How does a small protein grip a surface of exposed β-strands and a neighbouring helix? The strands offer backbone groups that need hydrogen-bond partners, while the side chains around them range from oily to charged. That is the problem posed by this site on an EAL domain-containing protein from Promicromonospora soli.

The target sequence, possibly one domain of the protein, is: MISSVAVRIESAELTGEELSELLGPSTWHADRDSLVSARRPDGPRRQMTTWIKESSVSSDEISVHVDSLQDVMRAANHARTQGVDITIDLTFMVEAREMGFIVALEVGLLKRLAELGCGLVADVYNSSTD

The starting minibinder, 71 residues long, is: RRRRWDPDDPSAAVVRVEVDPDGGRRRYEFRLDEILAAVAAAEAAPGAPTESVVFRRNPDDPRFRFFFELR

Co-folded model of the target and the binder:
């Protein structure tokens, strides 16, 4: 079961505001060198700016989410080909259950992501129930 | 057997796994270039084209491995 589809952009060089100037508004972002947790003022700081745009549509199909996010992905890829030091990933969340899970990826989707210069990352979490 | 990367796991060449320190979340990076290369190699053989790639967690091994299949 797939949820929370988003584009995640990371940069060692740009702030979230600078990325937003290139890409439009984020769902959220956090700058390089900001605290990972405000509750730990002497704790770790981010190694990279993280910039996230969540898909606004509801679907079980990753391709539908890519349709809604592709303008941001294209803008980010264009910036990267012009020398902006960023990485671009399509991310989604998967609930793992005790019986396991299946991720099925259409070859056409994989080719489309490769053409957009995007990686693909699943964040798999485990509910503690069956 | 508990490993982030298992050389006996057939999906290990195409998926990299990172585990959060708290153990609650696993991050799976799909290596698109290696996946697409495997698809291209399969399509060089006689038969129907590959339409999808399936990653399946082994139900007998709750660790973070996938089985990798071309369909």

All structures and binding changes here are computational predictions, not measurements.

At the start, the binder's strand 2 pairs with target residues L120 to V124, its strand 3 pairs with target F101 to V107, and its helix 1 rests against the target's helix. Each step mutates the best design so far, so mutated residues always belong to the binder.

## Step 1: G24→N + F55→M

Loop residue G24 only grazes target V124, Y125 and N126. F55, in strand 3, makes a backbone hydrogen bond with target V103 and packs against L105. Are asparagine and methionine predicted to strengthen binding?

No, they probably weaken it, and both are dropped. The variant cannot be placed reliably on the target. Losing a rigid aromatic ring may matter, but so may losing a flexible glycine.

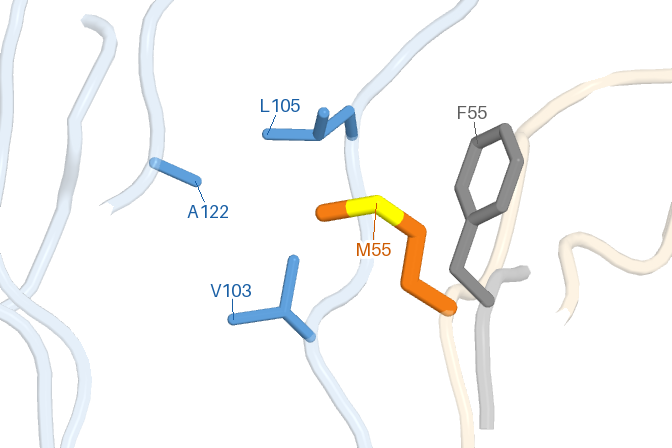
F55→M near target V103, L105 and A122, with the old side chain gray, the new one orange and target residues blue. Here and below, any dashes link polar atoms that lie close in one sampled model; the text counts only contacts that most of the models share.

## Step 2: R26→Q + V53→M

Binder R26 and V53 form backbone hydrogen bonds with target V124 and L105, respectively. What is the likely effect of mutating both?

A large loss in binding is predicted, so the starting design stays. No dependable bound arrangement emerges. Perhaps the longer methionine crowds the interface, though the glutamine could share the blame.

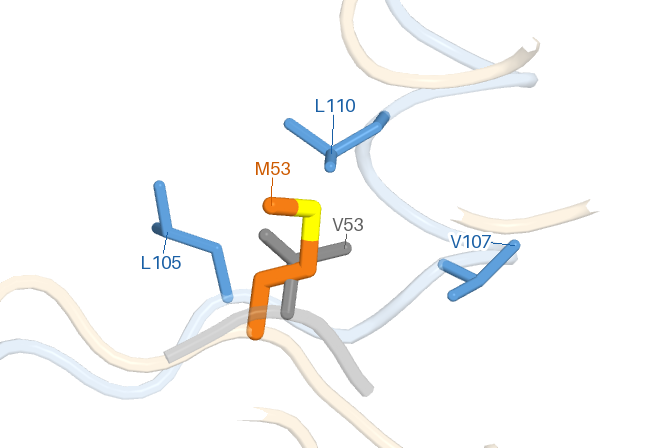
V53→M beside target L105, V107 and L110.

## Step 3: F30→W + P59→L

F30, in strand 2, lies against target L105, L120 and A122 and bonds to the L120 backbone. Loop residue P59 brushes target M99. What is the predicted effect on binding?

Neutral, and the pair is not kept. Binder L59 still brushes target M99, but W30 has no stable contact. The binder shifts, and its V14 and V15 now engage target L120. Tryptophan may be too bulky for the original fit, with the new arrangement compensating.

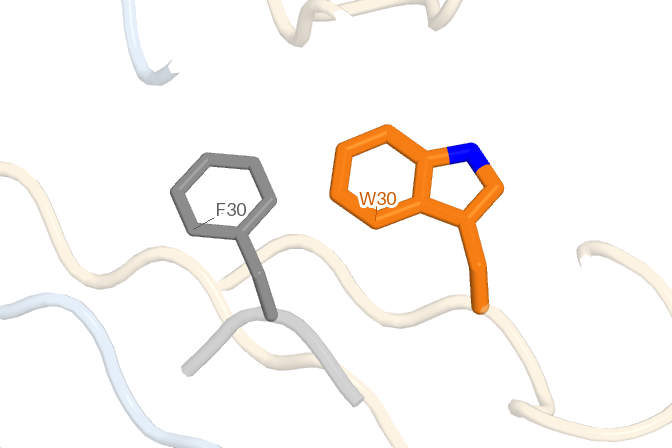
F30→W, with the old binder overlaid on the new pose and no target residue near enough to draw.

## Step 4: L32→E + E51→D

L32, on helix 1, nestles against target L113 and L120, while binder E51 pairs with the backbone of target V107. Is this combination expected to tighten binding?

No, it probably weakens it greatly, and it is discarded. There is no trustworthy pose to inspect, but putting a charge among leucines plausibly strips it of water without supplying a partner.

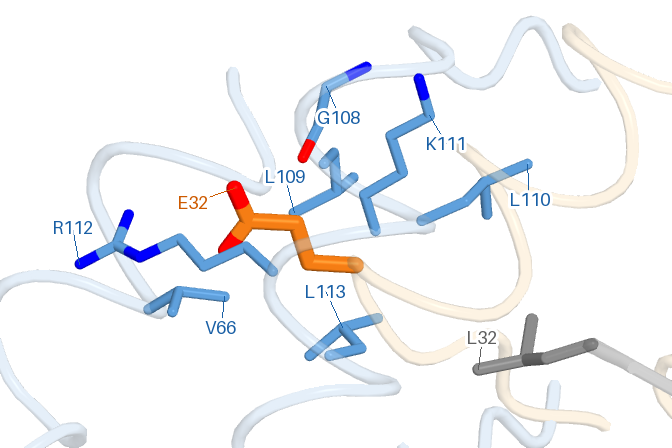
L32→E overlaid on the earlier design's pose, near target residues including L110, K111 and L113.

## Step 5: E29→H + S52→N

Both strand positions make only glancing contact, E29 with target L120 and V121, and S52 with target L105, E106 and V107. What are these mutations likely to do?

They are predicted to improve binding, and both carry forward. H29 now packs against target V121, while N52 stays as loosely engaged as the serine was. A largely neutral ring may suit valine better than a carboxylate does, although neither mutation is tested alone.

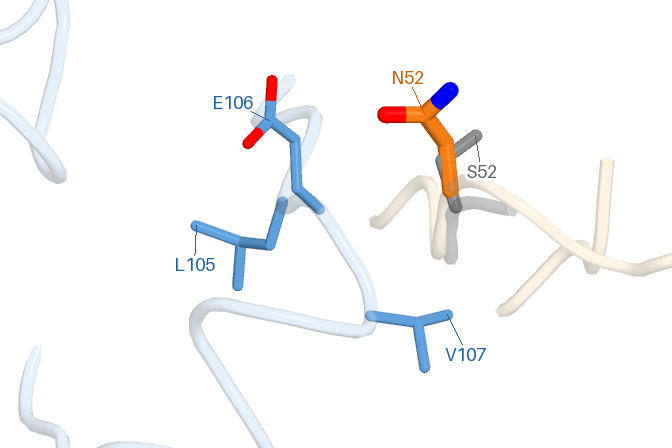
S52→N beside target L105, E106 and V107.

## Step 6: R26→S + P49→R

R26 holds target V124 through the backbone, and loop residue P49 has no lasting contact. How is binding expected to respond?

Positively, making this the best design so far. S26 keeps the backbone bond, and R49 finds no steady partner. Elsewhere, binder R25 gains packing on target Y125, and binder R57 packs and hydrogen-bonds with target M99 as P59 leaves it. The benefit may therefore be indirect.

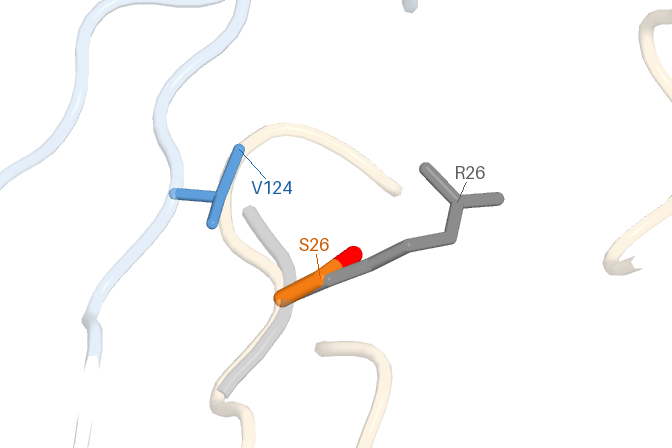
R26→S next to target V124.

## Step 7: R27→E + P59→V

R27, in strand 2, forms a salt bridge with target D123 and touches V121, but sits near the target's positive R8. Binder P59 rests on target G100. Are the charge reversal and loop change expected to strengthen binding?

No, they probably weaken it, and neither is kept. E27 retains target V121 and bridges to R8 instead of D123. V59 only skims target M99, which binder R57 releases. The new salt bridge may be a poor trade for the old one, or the loop may need its proline.

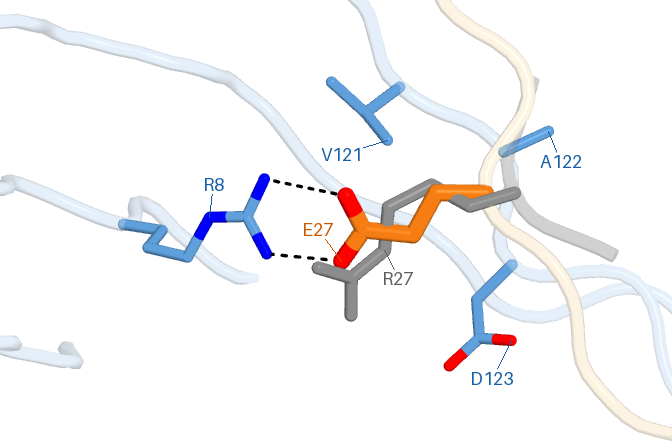
R27→E among target R8, V121, A122 and D123.

## Step 8: H29→M + F55→H

H29 leans on target V121, while F55 covers target L105 and bonds to the V103 backbone. What is the likely effect of replacing them?

A steep loss in computed binding, so both stay as they were. The variant's position is too uncertain to read contacts from. Histidine keeps a ring at 55, but a smaller, more polar one that may suit the target's leucine poorly.

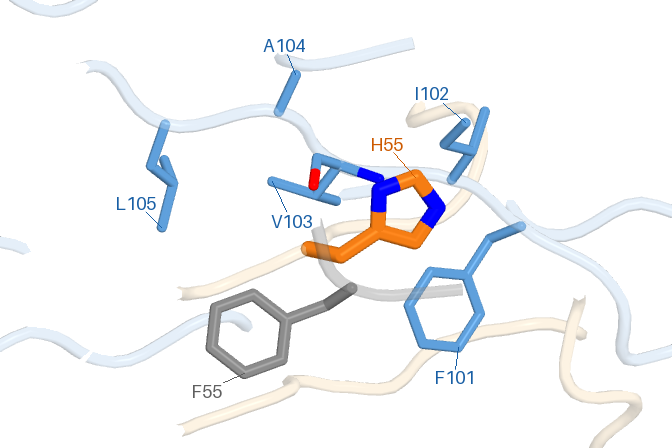
F55→H overlaid on the earlier design's pose, along target F101 to L105.

## Step 9: F30→H + E51→R

F30 now touches target F92, L120, V121 and A122 and bonds to the L120 backbone. E51 pairs with target V107. What is the predicted effect on binding?

Negative, and strongly so; the pair is dropped. Both backbone bonds survive, but H30 loses the phenylalanine's packing. The binder shifts, and its L32 trades target L120 for A114. Backbone pairing alone seems insufficient here.

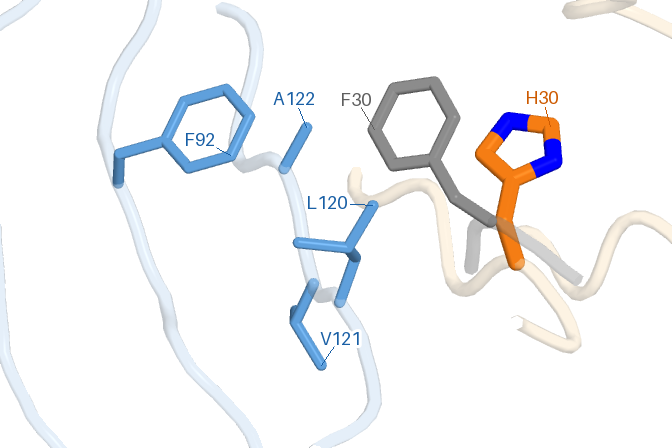
F30→H beside target F92, L120, V121 and A122.

## Step 10: L32→E + F55→E

L32 contacts target L113 and L120, and F55 contacts target L105 while pairing with V103. Is glutamate at both positions predicted to help binding?

No, it probably harms it severely, and the variant is set aside. No reliable complex is predicted. Both mutations put charge where nonpolar side chains met, a likely cost that agrees with earlier losses involving these positions.

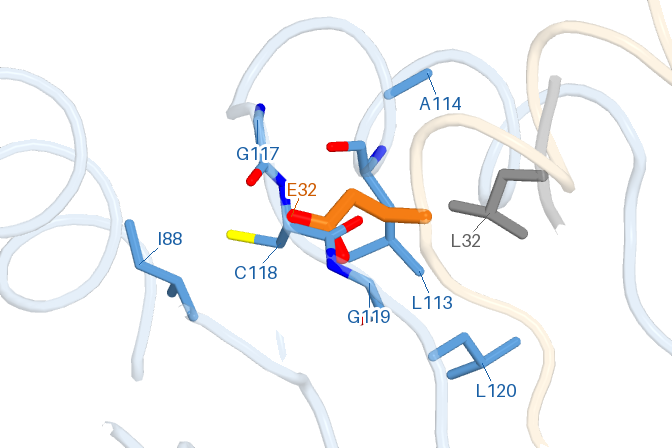
L32→E overlaid on the earlier design's pose, near target residues including L113, A114 and L120.

## Step 11: G24→R + T50→V

In the binder's loops, G24 now has a backbone bond with target N126, and T50 touches target V107. What is the likely result of these mutations?

A gain in binding is expected, and both are adopted. R24 only grazes target V124 to N126, while V50 stays against target V107. Binder F64 replaces F66 on target F101, and binder R57 lets go of target M99. Valine resembles threonine without the hydroxyl, so it may better match its nonpolar neighbour, though the credit cannot be divided.

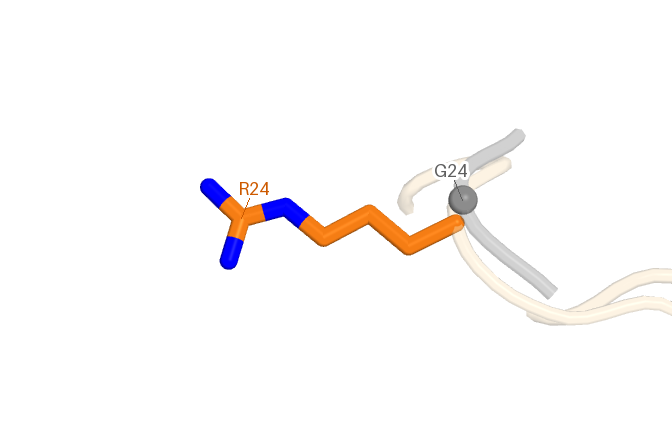
G24→R, with no target residue near enough to draw.

## Step 12: R24→Y + V39→F

R24 lightly contacts target V124 to N126, and V39, on helix 1, meets target V107. What effect are two aromatic replacements predicted to have?

Negative, by a wide margin, so neither is kept. Yet Y24 packs on target Y125 and N126 and bonds to the latter's backbone, while F39 reaches target L110 as well as V107. Binder F30 loses target V121, and P59 loses target G100. These contacts do not explain so large a loss; crowding by F39 is one possibility.

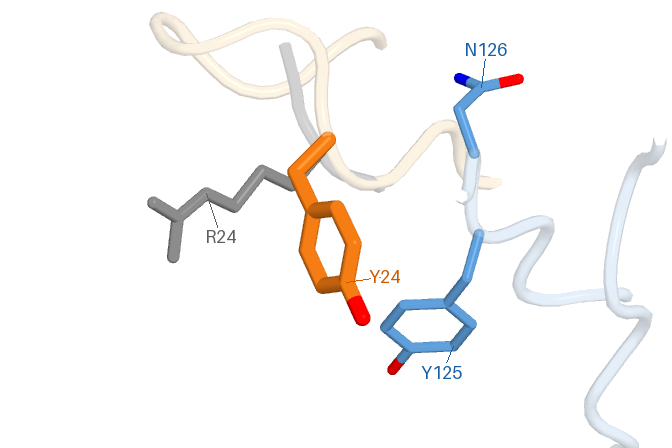
R24→Y beside target Y125 and N126.

## Step 13: S26→R + E51→D

S26 and E51 bond through their backbones to target V124 and V107, respectively. Is restoring arginine while shortening the acid expected to strengthen binding?

No, it is probably neutral, and the best design so far stands. Both bonds persist, and binder N52 gains contact with target L105. This tolerance points to L32→E as the main problem in step 4, and suggests that serine itself was not essential in step 6.

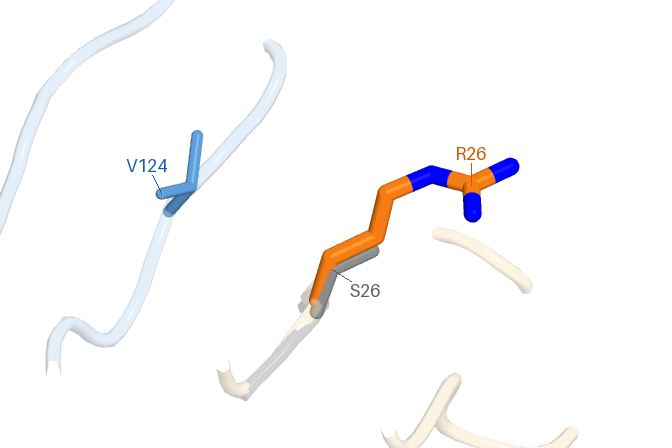
S26→R next to target V124.

## Step 14: R27→D + L36→V

R27 bridges to target D123 and touches V121, close to R8. On helix 1, L36 spans target L110 and K111. What is the likely effect of these shorter side chains?

A predicted loss in binding, and they are rejected. D27 keeps target V121 but faces the like charge of D123, which now bridges to binder R25. V36 reaches only target K111. Repulsion and reduced helix packing could both contribute.

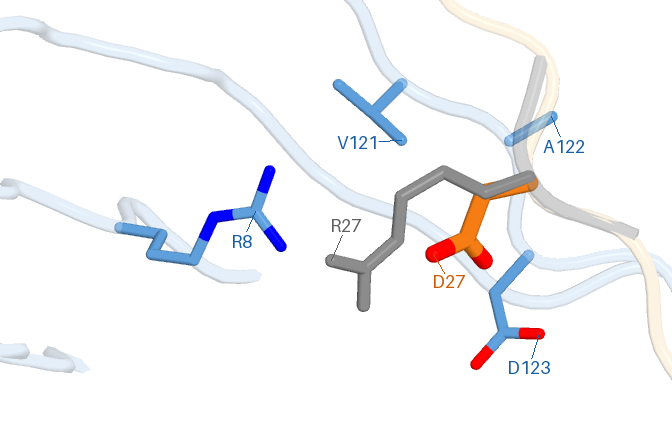
R27→D among target R8, V121, A122 and D123.

## Step 15: Y28→L + E51→R

Y28, in strand 2, lies against target F101 and V124 and pairs with the A122 backbone. E51 pairs with target V107. Which word describes the expected effect on binding?

Neutral, so neither carries forward. L28 and R51 preserve those contacts, while binder F30 picks up target L105 and N52 picks up target E106. With arginine apparently tolerated at 51, F30→H becomes the likelier cause of the loss in step 9.

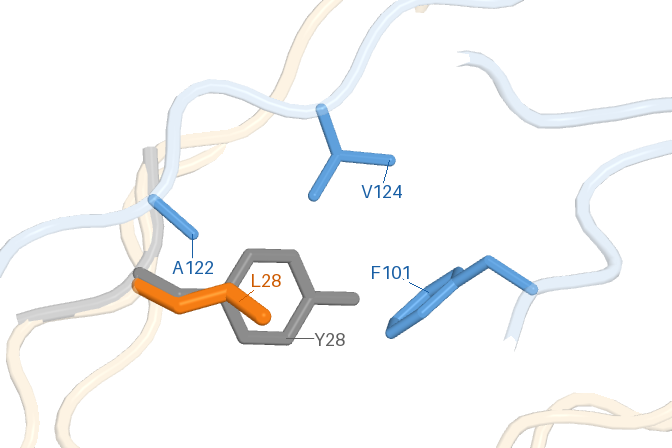
Y28→L beside target F101, A122 and V124.

## Step 16: V53→A + F64→L

V53 bonds to the backbone of target L105 and touches L110. Loop residue F64 rests on target F101. Is trimming both predicted to strengthen binding?

Yes, it is, and both mutations are kept. A53 retains the backbone bond but gives up target L110, and L64 still meets target F101. Binder F30 trades target V121 for L105, and N52 gains target A104. Smaller side chains may let neighbouring residues settle more comfortably.

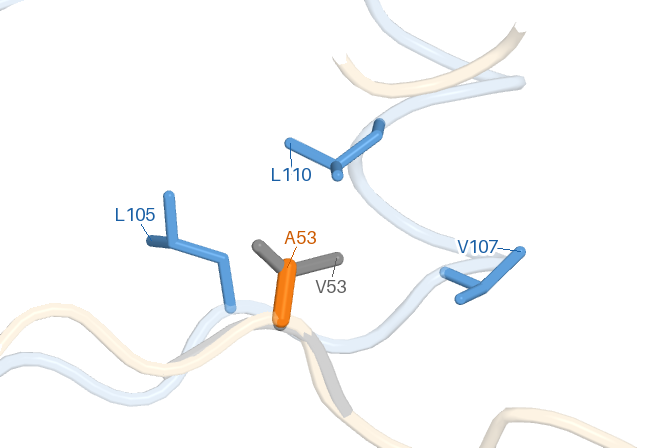
V53→A near target L105, V107 and L110.

## Step 17: R27→V + R57→Y

R27 still engages target D123 and V121 near R8. R57, in strand 3, packs against target F101 and bonds to its backbone. What is removing both charges likely to do?

It is predicted to reduce binding, so the arginines stay. Y57 keeps the hold on target F101 and adds a hydrogen bond to N126, but V27 scarcely reaches the target. Binder R25 takes over the bridge to target D123, apparently an inadequate substitute, as in step 14.

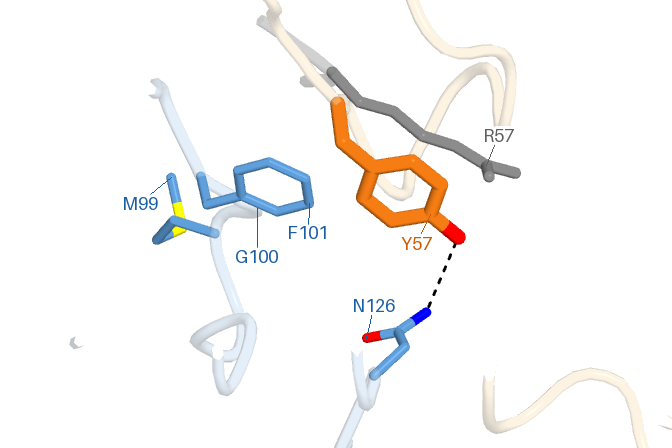
R57→Y near target M99, G100, F101 and N126.

## Step 18: A44→R + A53→V

A44, on helix 1, has no consistent target contact, and A53 pairs with the backbone of target L105. What is the predicted effect?

Neutral, and the pair is not adopted. R44 finds no steady partner, while V53 keeps the backbone bond and regains target L110. Alanine and valine both seem acceptable, hinting that F64→L mattered in step 16, unless R44 masks a difference.

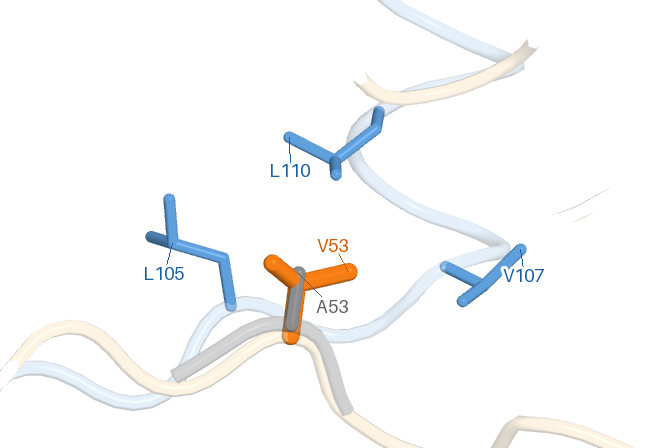
A53→V near target L105, V107 and L110.

## What this target wants

The best design overall comes from step 16 and carries G24→R + R26→S + E29→H + P49→R + T50→V + S52→N + V53→A + F64→L. It is predicted to bind far better than the start, with a confidently modelled interface.

Its sequence is: RRRRWDPDDPSAAVVRVEVDPDGRRSRYHFRLDEILAAVAAAEAAPGARVENAVFRRNPDDPRLRFFFELR

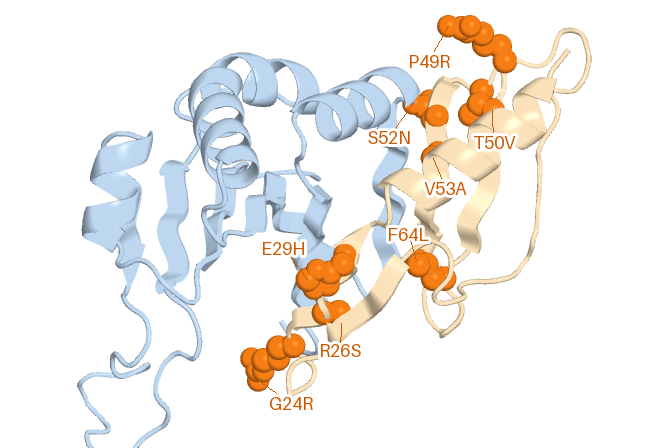
The final complex, with the target pale blue, the binder pale orange and side chains that differ from the start as orange spheres.

The predictions favor a binder that pairs with both target strands, through binder positions 24, 26, 28 and 30 on one side and 51, 53, 55 and 57 on the other. Where the contact is through the backbone alone, there is latitude: serine or arginine at 26, and either charge at 51.

They also favor nonpolar side chains of fitting size: F30 against target F92, L105, L120 and A122, F55 against target L105, and binder L32, L36, V39 and V50 along the target's helix. Tyrosine or leucine at 28 and leucine at 64 suit target F101, histidine at 29 suits target V121, and alanine or valine serves at 53. Arginine is preferred at 27, bridging to target D123 despite the nearby R8.

Because mutations come in pairs, individual preferences remain inferences. Still, the predictions argue against polar or charged replacements at binder positions 30, 32 and 55, against removing R27, and against extra bulk at 39 or 53, even when a larger side chain adds contacts.